Client: A glutamine in an otherwise small-residue stretch of loop stands out at this site on the target, a HIT family protein from Actinomycetes. The binder is a nanobody.

Target: MTTSFTMSSQRLGAAPAPCTFCRIVRSDAEDVRDFGTMVAFLDAYPVSQGHFLVVPKRHLADYFELSVTELGDSNRALRDLRANLLKTDSSITGFNVGVNCGVAAGQTVEHAHIHLIPRRQGDTPNPRGGVRGVIPARMSY

Starting nanobody: QVQLQESGGGLVQAGGSLRLSCAASGSVSSKYTLTWYRQAPGKQREWVATMFPDGGLKYASSVEGRFTLSRDNAKNTVYLQMNSLKPEDTAVYYCNLQQKLKMYWGQGTQVTVSS

A model of the two together, with the target as the first chain:
């Protein structure tokens, strides 16, 4: 019942208040893939079928603070997920990979996460521009 | 904790129509993504269509204009209306439901399109 601000070791960890991704990282769910310092799991609000997130096991908000090891593990995760997705779903013909860094770029969870978004022929009328569409009016060129 | 039951498959001649149903039961959220896949013998499973929680619809280019998704919220059922069927539409059709991080699969229903 007591909130954590009052008691030191009662207090057996003043964990960051509920970071959803930290909870997922600590879970034993089989739908969470382990990649060393990183894990991967499906985005709960997918942009497309097979949309994964790759996140560090340690809690940090800023993608640019990832260690060399974490970056290496993230690359391995992205490559493995891509290979598996292509193997099991022939409709996938492309991917967008991206990170929202900071509130101005739309980061809402303060735990770094890399998006892997499968793309399919015709899933948008005019896909030209790709990640330029983060500002929708400026996507076309 | 979510069970999916596909139905509505069968044998139909080219040019015909079928309506598939995916009925969800159990602990079904109001916010889920429902996707139809199909798999022909000896081929990889391919994506057919997706209904997103906000009602957005996306279709594979091979079926767009011929297949239509719709939903009956009272029955927790999503329908795939398949018109102008072709022999290459022959496959086992599976529905997949994602809510939160978990995916659930139905058992599949066979669609056979004869010429």
């Amino acid at each position: 019942m007591t909130t954590s601000f009052t008691m030191s070791s009662q207090r057996l960890g003043a964990a960051p208040a509920p970071c959803t991704f930290c909870r997922i990282v600590r879970s034993d769910a089989e739908d969470v893939r382990d990649f060393g310092t990183m894990v991967a799991f499906l985005d709960a609000y997918p942009v497309s079928q097979g949309h994964f997130l790759v996140v560090p096991k340690r809690h940090l908000a800023d993608y640019f603070e990832l260690s060399v090891t974490e970056l290496g593990d993230s690359n391995r995760a992205l490559r493995d997920l891509r290979a598996n997705l292509l193997k099991t779903d022939s409709s996938i013909t492309g991917f967008n990979v991206g990170v929202n860094c900071g509130v101005a770029a739309g980061q809402t969870v303060e735990h770094a996460h890399i998006h892997l978004i499968p793309r399919r022929q015709g899933d948008t009328p005019n896909p030209r521009g790709g990640v330029r569409g983060v500002i929708p009016a400026r996507m076309s060129y | 904790q979510v069970q999916l039951q596909e139905s509505g498959g069968g044998l139909v001649q080219a040019g015909g129509s079928l309506r598939l149903s995916c009925a969800a039961s159990g602990s079904v959220s109001s916010k889920y993504t429902l996707t139809w896949y199909r798999q022909a013998p000896g081929k990889q499973r391919e994506w057919v269509a997706t209904m997103f929680p906000d009602g957005g619809l996306k279709y594979a280019s091979s079926v767009e204009g011929r297949f239509t998704l719709s939903r009956d919220n009272a029955k927790n059922t999503v329908y795939l209306q398949m018109n102008s069927l072709k022999p290459e539409d022959t496959a086992v059709y599976y529905c997949n439901l994602q809510q939160k991080l978990k995916m659930y699969w139905g058992q599949g229903t066979q669609v056979t399109v004869s010429s």

Consultant: That is target Q49, hydrogen-bonded to binder framework residue Y37, with both chains numbered sequentially rather than by an antibody scheme. Every structure and effect on binding here is a prediction, with nothing measured. Each round mutates the binder's best design so far, the parent.

Client: What does F52L do in CDR2?

Consultant: It ranks far worse. The phenylalanine rests against target V47 and S48, and with leucine the complex cannot be modelled reliably. The flat ring may provide surface that leucine lacks.

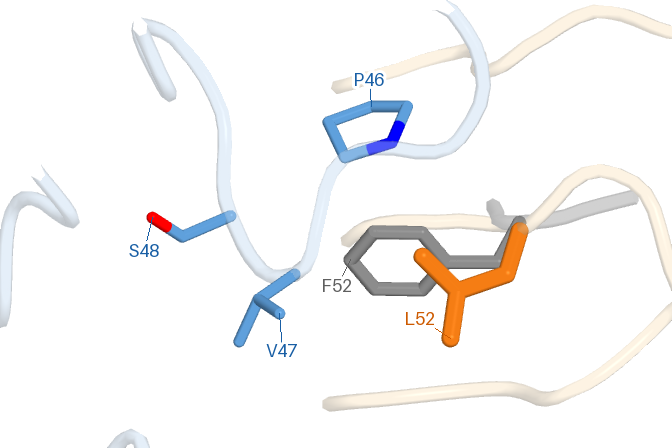
F52L beside target P46, V47 and S48, with the old side chain gray, the new one orange and target residues blue. In every panel, a dashed line is a polar contact in that particular model; the text goes by what most predictions agree on, which may be fewer bonds.

Client: And L101R, in CDR3?

Consultant: This ranks better and becomes the parent. Arginine keeps leucine's packing on target I24 and F41 and adds L42, probably because its long aliphatic stem can lie along these hydrophobic residues.

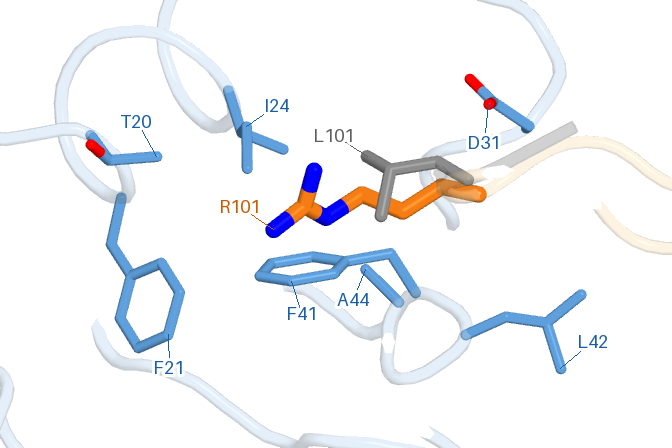
L101R near target I24, F41 and L42.

Client: How does F52I fare?

Consultant: It is expected to be a much weaker binder. The ring's contact with target V47 gives way to an uncertain pose, again suggesting that hydrophobicity alone is insufficient.

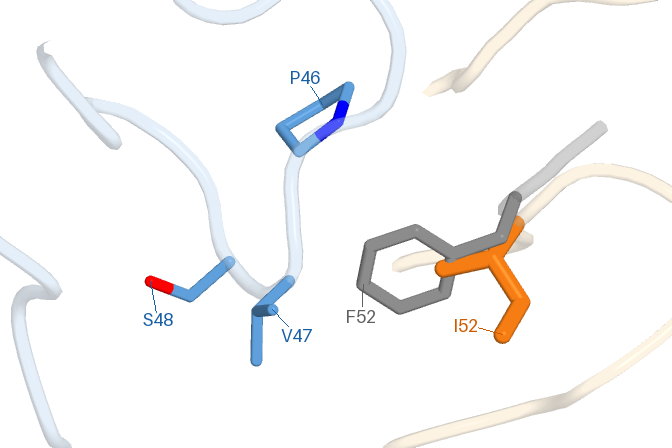
F52I beside target P46, V47 and S48.

Client: What about K58H with K100Y?

Consultant: The pair ranks far worse, with no dependable pose. Binder K58 only grazes target D123, and K100 grazes D43 and A44. Losing positive charge near aspartates could matter, but neither mutation can be singled out.

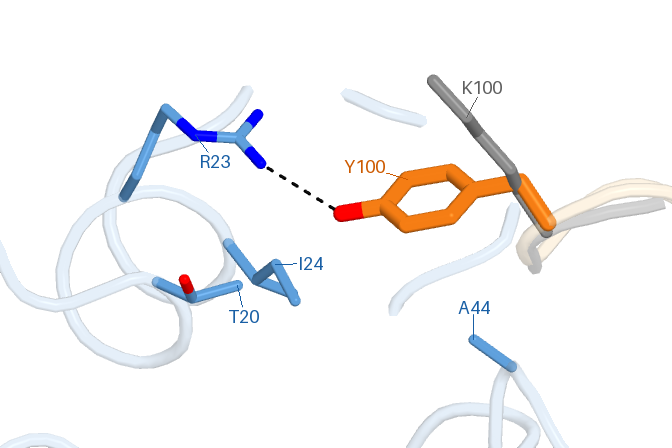
K100Y near target T20, R23, I24 and A44.

Client: Q98A, in CDR3?

Consultant: Expect a far weaker binder. Glutamine packs against target L42 and hydrogen-bonds to the D43 backbone. Alanine has neither the reach nor the amide, which likely explains why no convincing complex emerges.

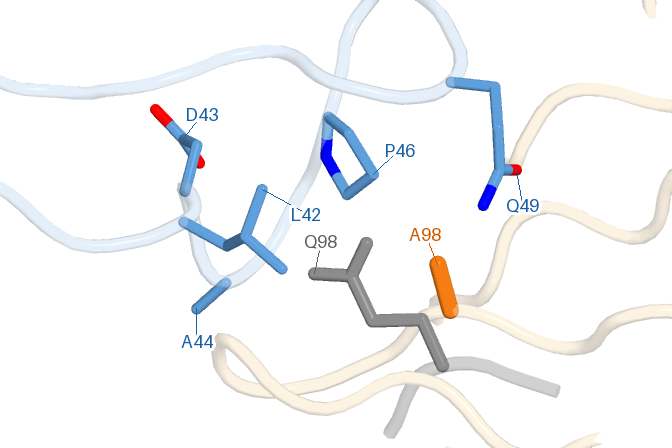
Q98A near target L42, D43 and P46.

Client: What happens with P53Q in CDR2?

Consultant: It ranks better and is carried forward. Proline makes no lasting contact, whereas glutamine hydrogen-bonds to the backbone of target A44 and leans on Y45. Its amide seems well placed for this loop.

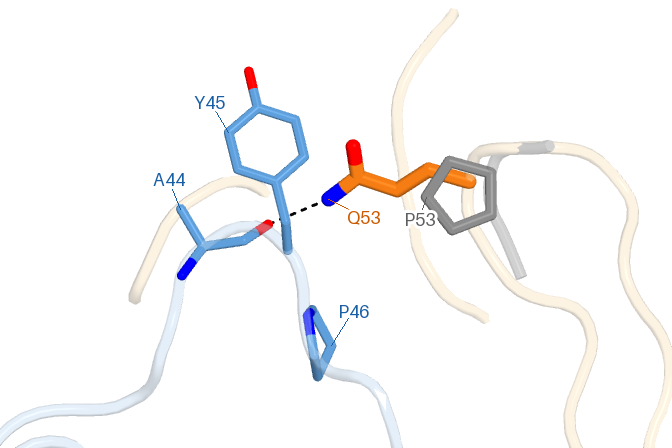
P53Q beside target A44, Y45 and P46.

Client: And R101Y?

Consultant: The ranking is about level, so arginine stays. Tyrosine keeps target I24 and F41 while trading L42 for T20 and A44, apparently an even exchange.

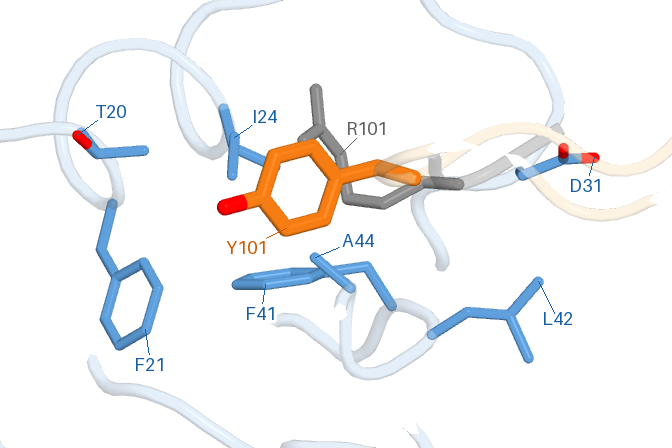
R101Y among target T20, I24, F41, L42 and A44.

Client: T35I together with R101K?

Consultant: That ranks far worse. In the parent, T35 sits against target Q49 and R101 against I24, F41 and L42; the variant has no trustworthy pose. Removing a hydroxyl beside Q49 or shrinking residue 101 could be responsible.

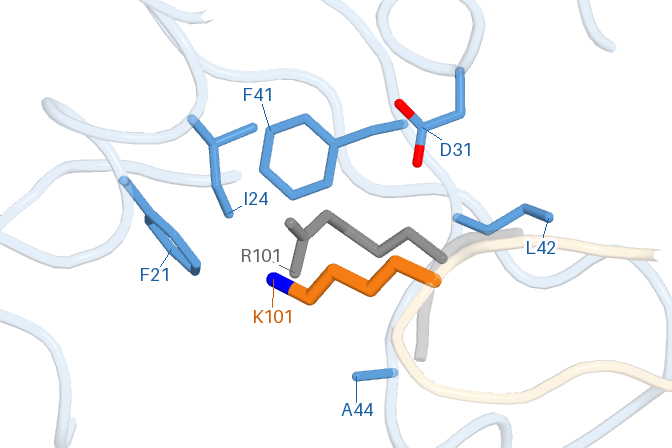
R101K laid onto the parent's pose, near target I24, F41 and L42.

Client: How about T33V with K102R?

Consultant: This is expected to be a stronger binder, and both mutations stay. In CDR1, valine packs on target P46, which threonine only brushes, plausibly because a methyl suits proline's ring better than a hydroxyl. Arginine lies against D31 as lysine does. Their separate contributions are unknown.

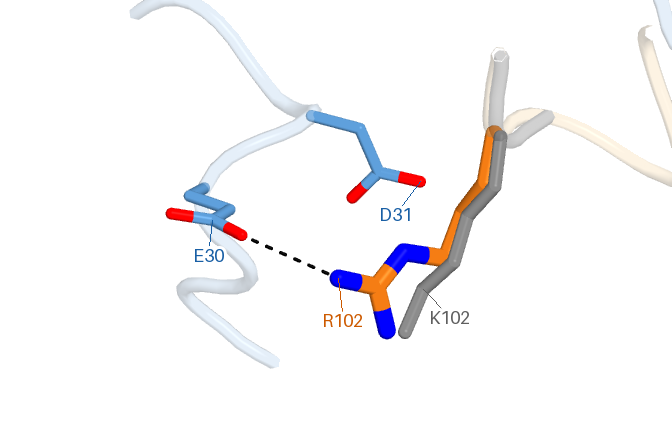
K102R beside target E30 and D31.

Client: F52E and K58H?

Consultant: They rank far worse. Parent F52 covers target V47 and S48, and K58 hydrogen-bonds to the D123 backbone; after the mutations, the binder's placement is uncertain. A carboxylate seems ill suited to valine, though histidine may share the blame.

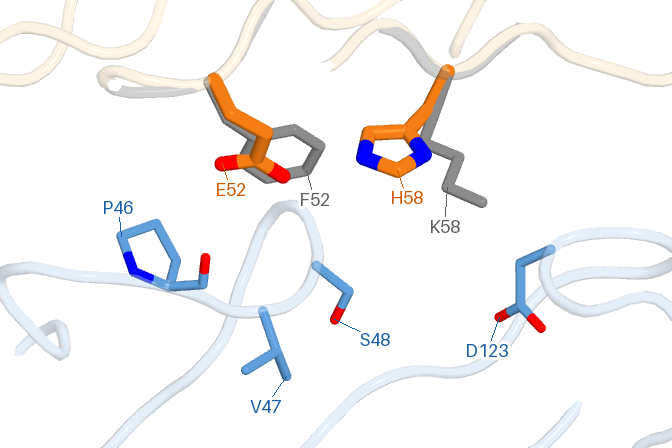
F52E and K58H laid onto the parent's pose, near target V47, S48 and D123.

Client: What comes of N96Q with R101Y?

Consultant: The combination ranks better and is the new parent. Asparagine hardly reaches target Q49, while the longer glutamine hydrogen-bonds to it. Tyrosine adds A44 to the packing on I24 and F41. Nearby, binder R102 gains contact with target A29, and the backbone of binder M103 bonds to D31, so CDR3 may be seating differently.

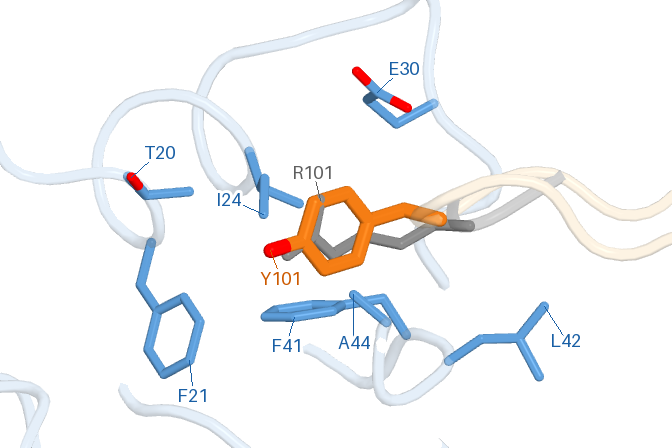
R101Y near target I24, F41 and A44.

Client: Y101G with R102K?

Consultant: A much weaker binder is expected. Glycine gives up the packing on target I24, F41 and A44, merely skimming D31. Lysine only brushes A29 and D31, whereas arginine hydrogen-bonds to the A29 backbone and packs on A29 and E30. Binder R45 also loses its bond to the backbone of target T88.

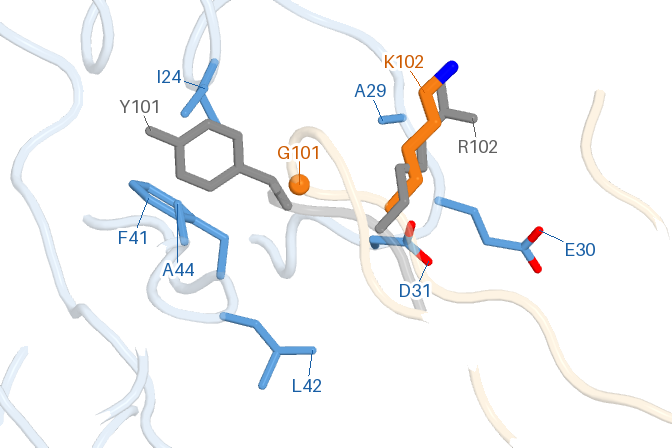
Y101G and R102K near target I24, A29, E30, D31 and F41.

Client: And K100R?

Consultant: It ranks about the same, and the parent is kept. Either side chain makes only glancing contact with target D43 and A44, and the charge is unchanged.

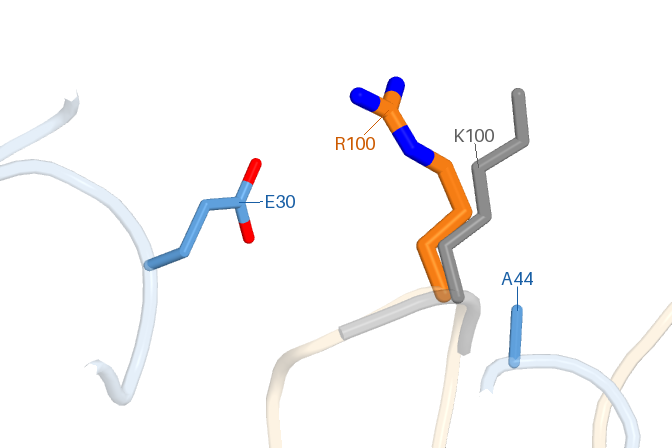
K100R near target E30 and A44.

Client: What does Y101R do on this parent?

Consultant: It ranks worse. Arginine keeps target I24 and F41 and swaps A44 for L42, even bonding to its backbone. However, binder T35 loses a hydrogen bond to target Q49, binder W47 loses packing there, and R102 slips off A29. Tyrosine and arginine tie in the earlier setting, so the ring's advantage appears to depend on the surrounding mutations.

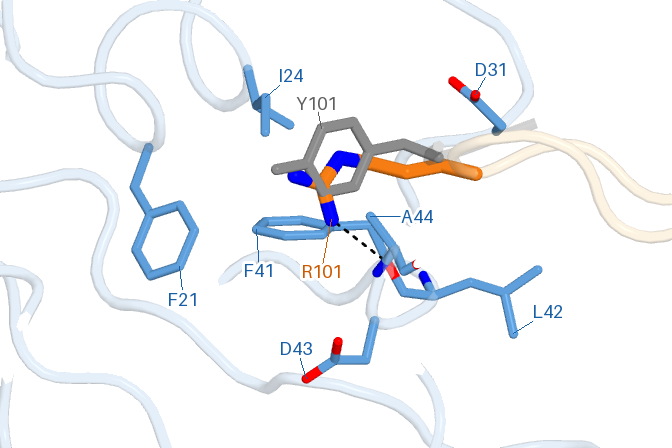
Y101R near target I24, F41, L42 and A44.

Client: K100H plus R102N?

Consultant: This variant ranks far worse. Histidine stays peripheral, by target A44, while asparagine gives up A29 and E30 and only grazes D31. Binder Y37 also stops packing on target Q49. Both mutations remove positive charge near acidic residues, which may contribute.

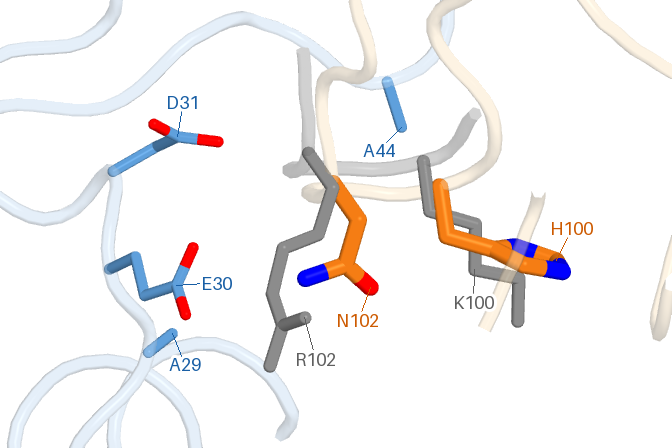
K100H and R102N near target A29, E30, D31 and A44.

Client: Y101L and R102I?

Consultant: Together they are expected to give a far weaker binder. Leucine meets the same target residues as tyrosine, I24, F41 and A44, but isoleucine loses the hold on A29 and E30 and scarcely reaches D31. The contacts point toward residue 102, though it is not changed alone.

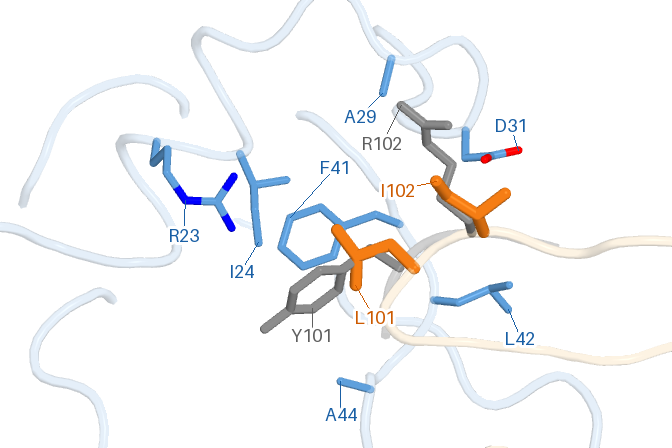
Y101L and R102I near target I24, A29, D31, F41 and A44.

Client: And T50G with R102I?

Consultant: That ranks worse. Glycine drops threonine's faint contact with target Q49, and isoleucine again lets go of A29 and E30. Binder Y37 loses its hydrogen bond to Q49, and F52 its packing on V47. The contacts do not explain why this setback is smaller than the previous one.

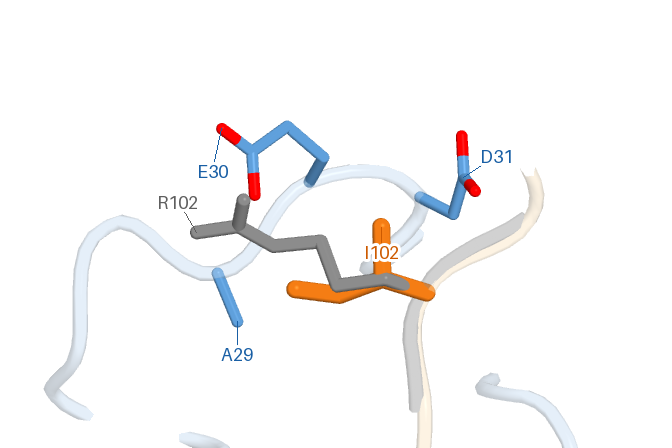
R102I beside target A29, E30 and D31.

Client: What about F52T with R102W?

Consultant: It ranks far worse. Threonine makes no persistent contact where phenylalanine spans target P46, V47 and S48. Tryptophan packs on A29 and D31 but lacks arginine's backbone hydrogen bond. Binder Y101 picks up target F21, yet K58 loses its bond to D123. Either mutation could account for the drop.

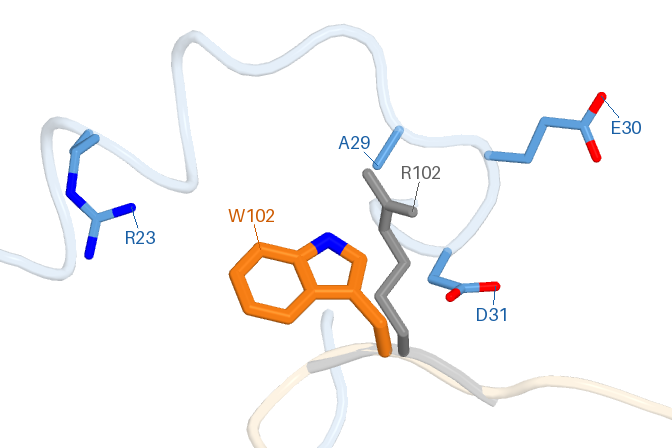
R102W near target A29, E30 and D31.

Client: Which design comes out best overall?

Consultant: The one carrying T33V, P53Q, N96Q, L101Y and K102R. It ranks far better than the start, and its interface is predicted with confidence.

Final nanobody: QVQLQESGGGLVQAGGSLRLSCAASGSVSSKYVLTWYRQAPGKQREWVATMFQDGGLKYASSVEGRFTLSRDNAKNTVYLQMNSLKPEDTAVYYCQLQQKYRMYWGQGTQVTVSS

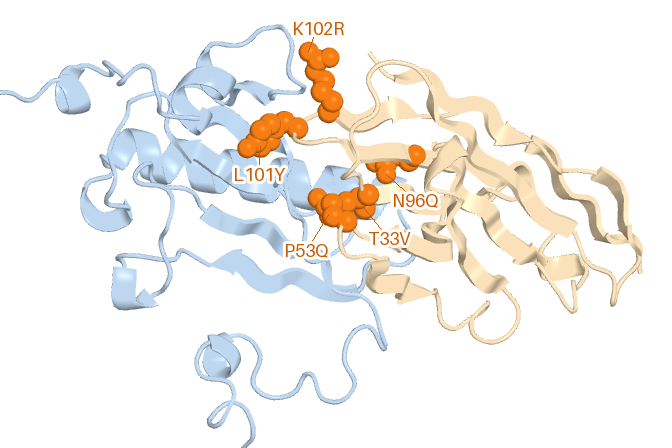
The whole final complex, with the target pale blue, the binder pale orange and side chains that differ from the start as orange spheres.

Client: So what does this target want from a binder?

Consultant: The predictions favor an aromatic ring at binder 52 over target P46 to S48, and a small hydrophobic side chain at 33 against P46. They favor polar partners for target Q49, supplied by binder T35, Y37 and Q96, and glutamines at 53 and 98 to reach the target backbone at A44 and D43.

In CDR3, the preference is for a large side chain at 101, tyrosine in the final setting, against target I24 and F41, and arginine at 102 beside A29 and E30. Binder K58 bonds to the backbone of target D123, while framework Q44, R45 and W47 hold the target's L86 to S90 stretch.

Avoid aliphatic replacements for F52 and truncating Q98, each costly on its own. Replacing K58 or moving away from R102 also looks unfavorable, although that evidence, like the case for V33 and Q96, comes only from paired mutations.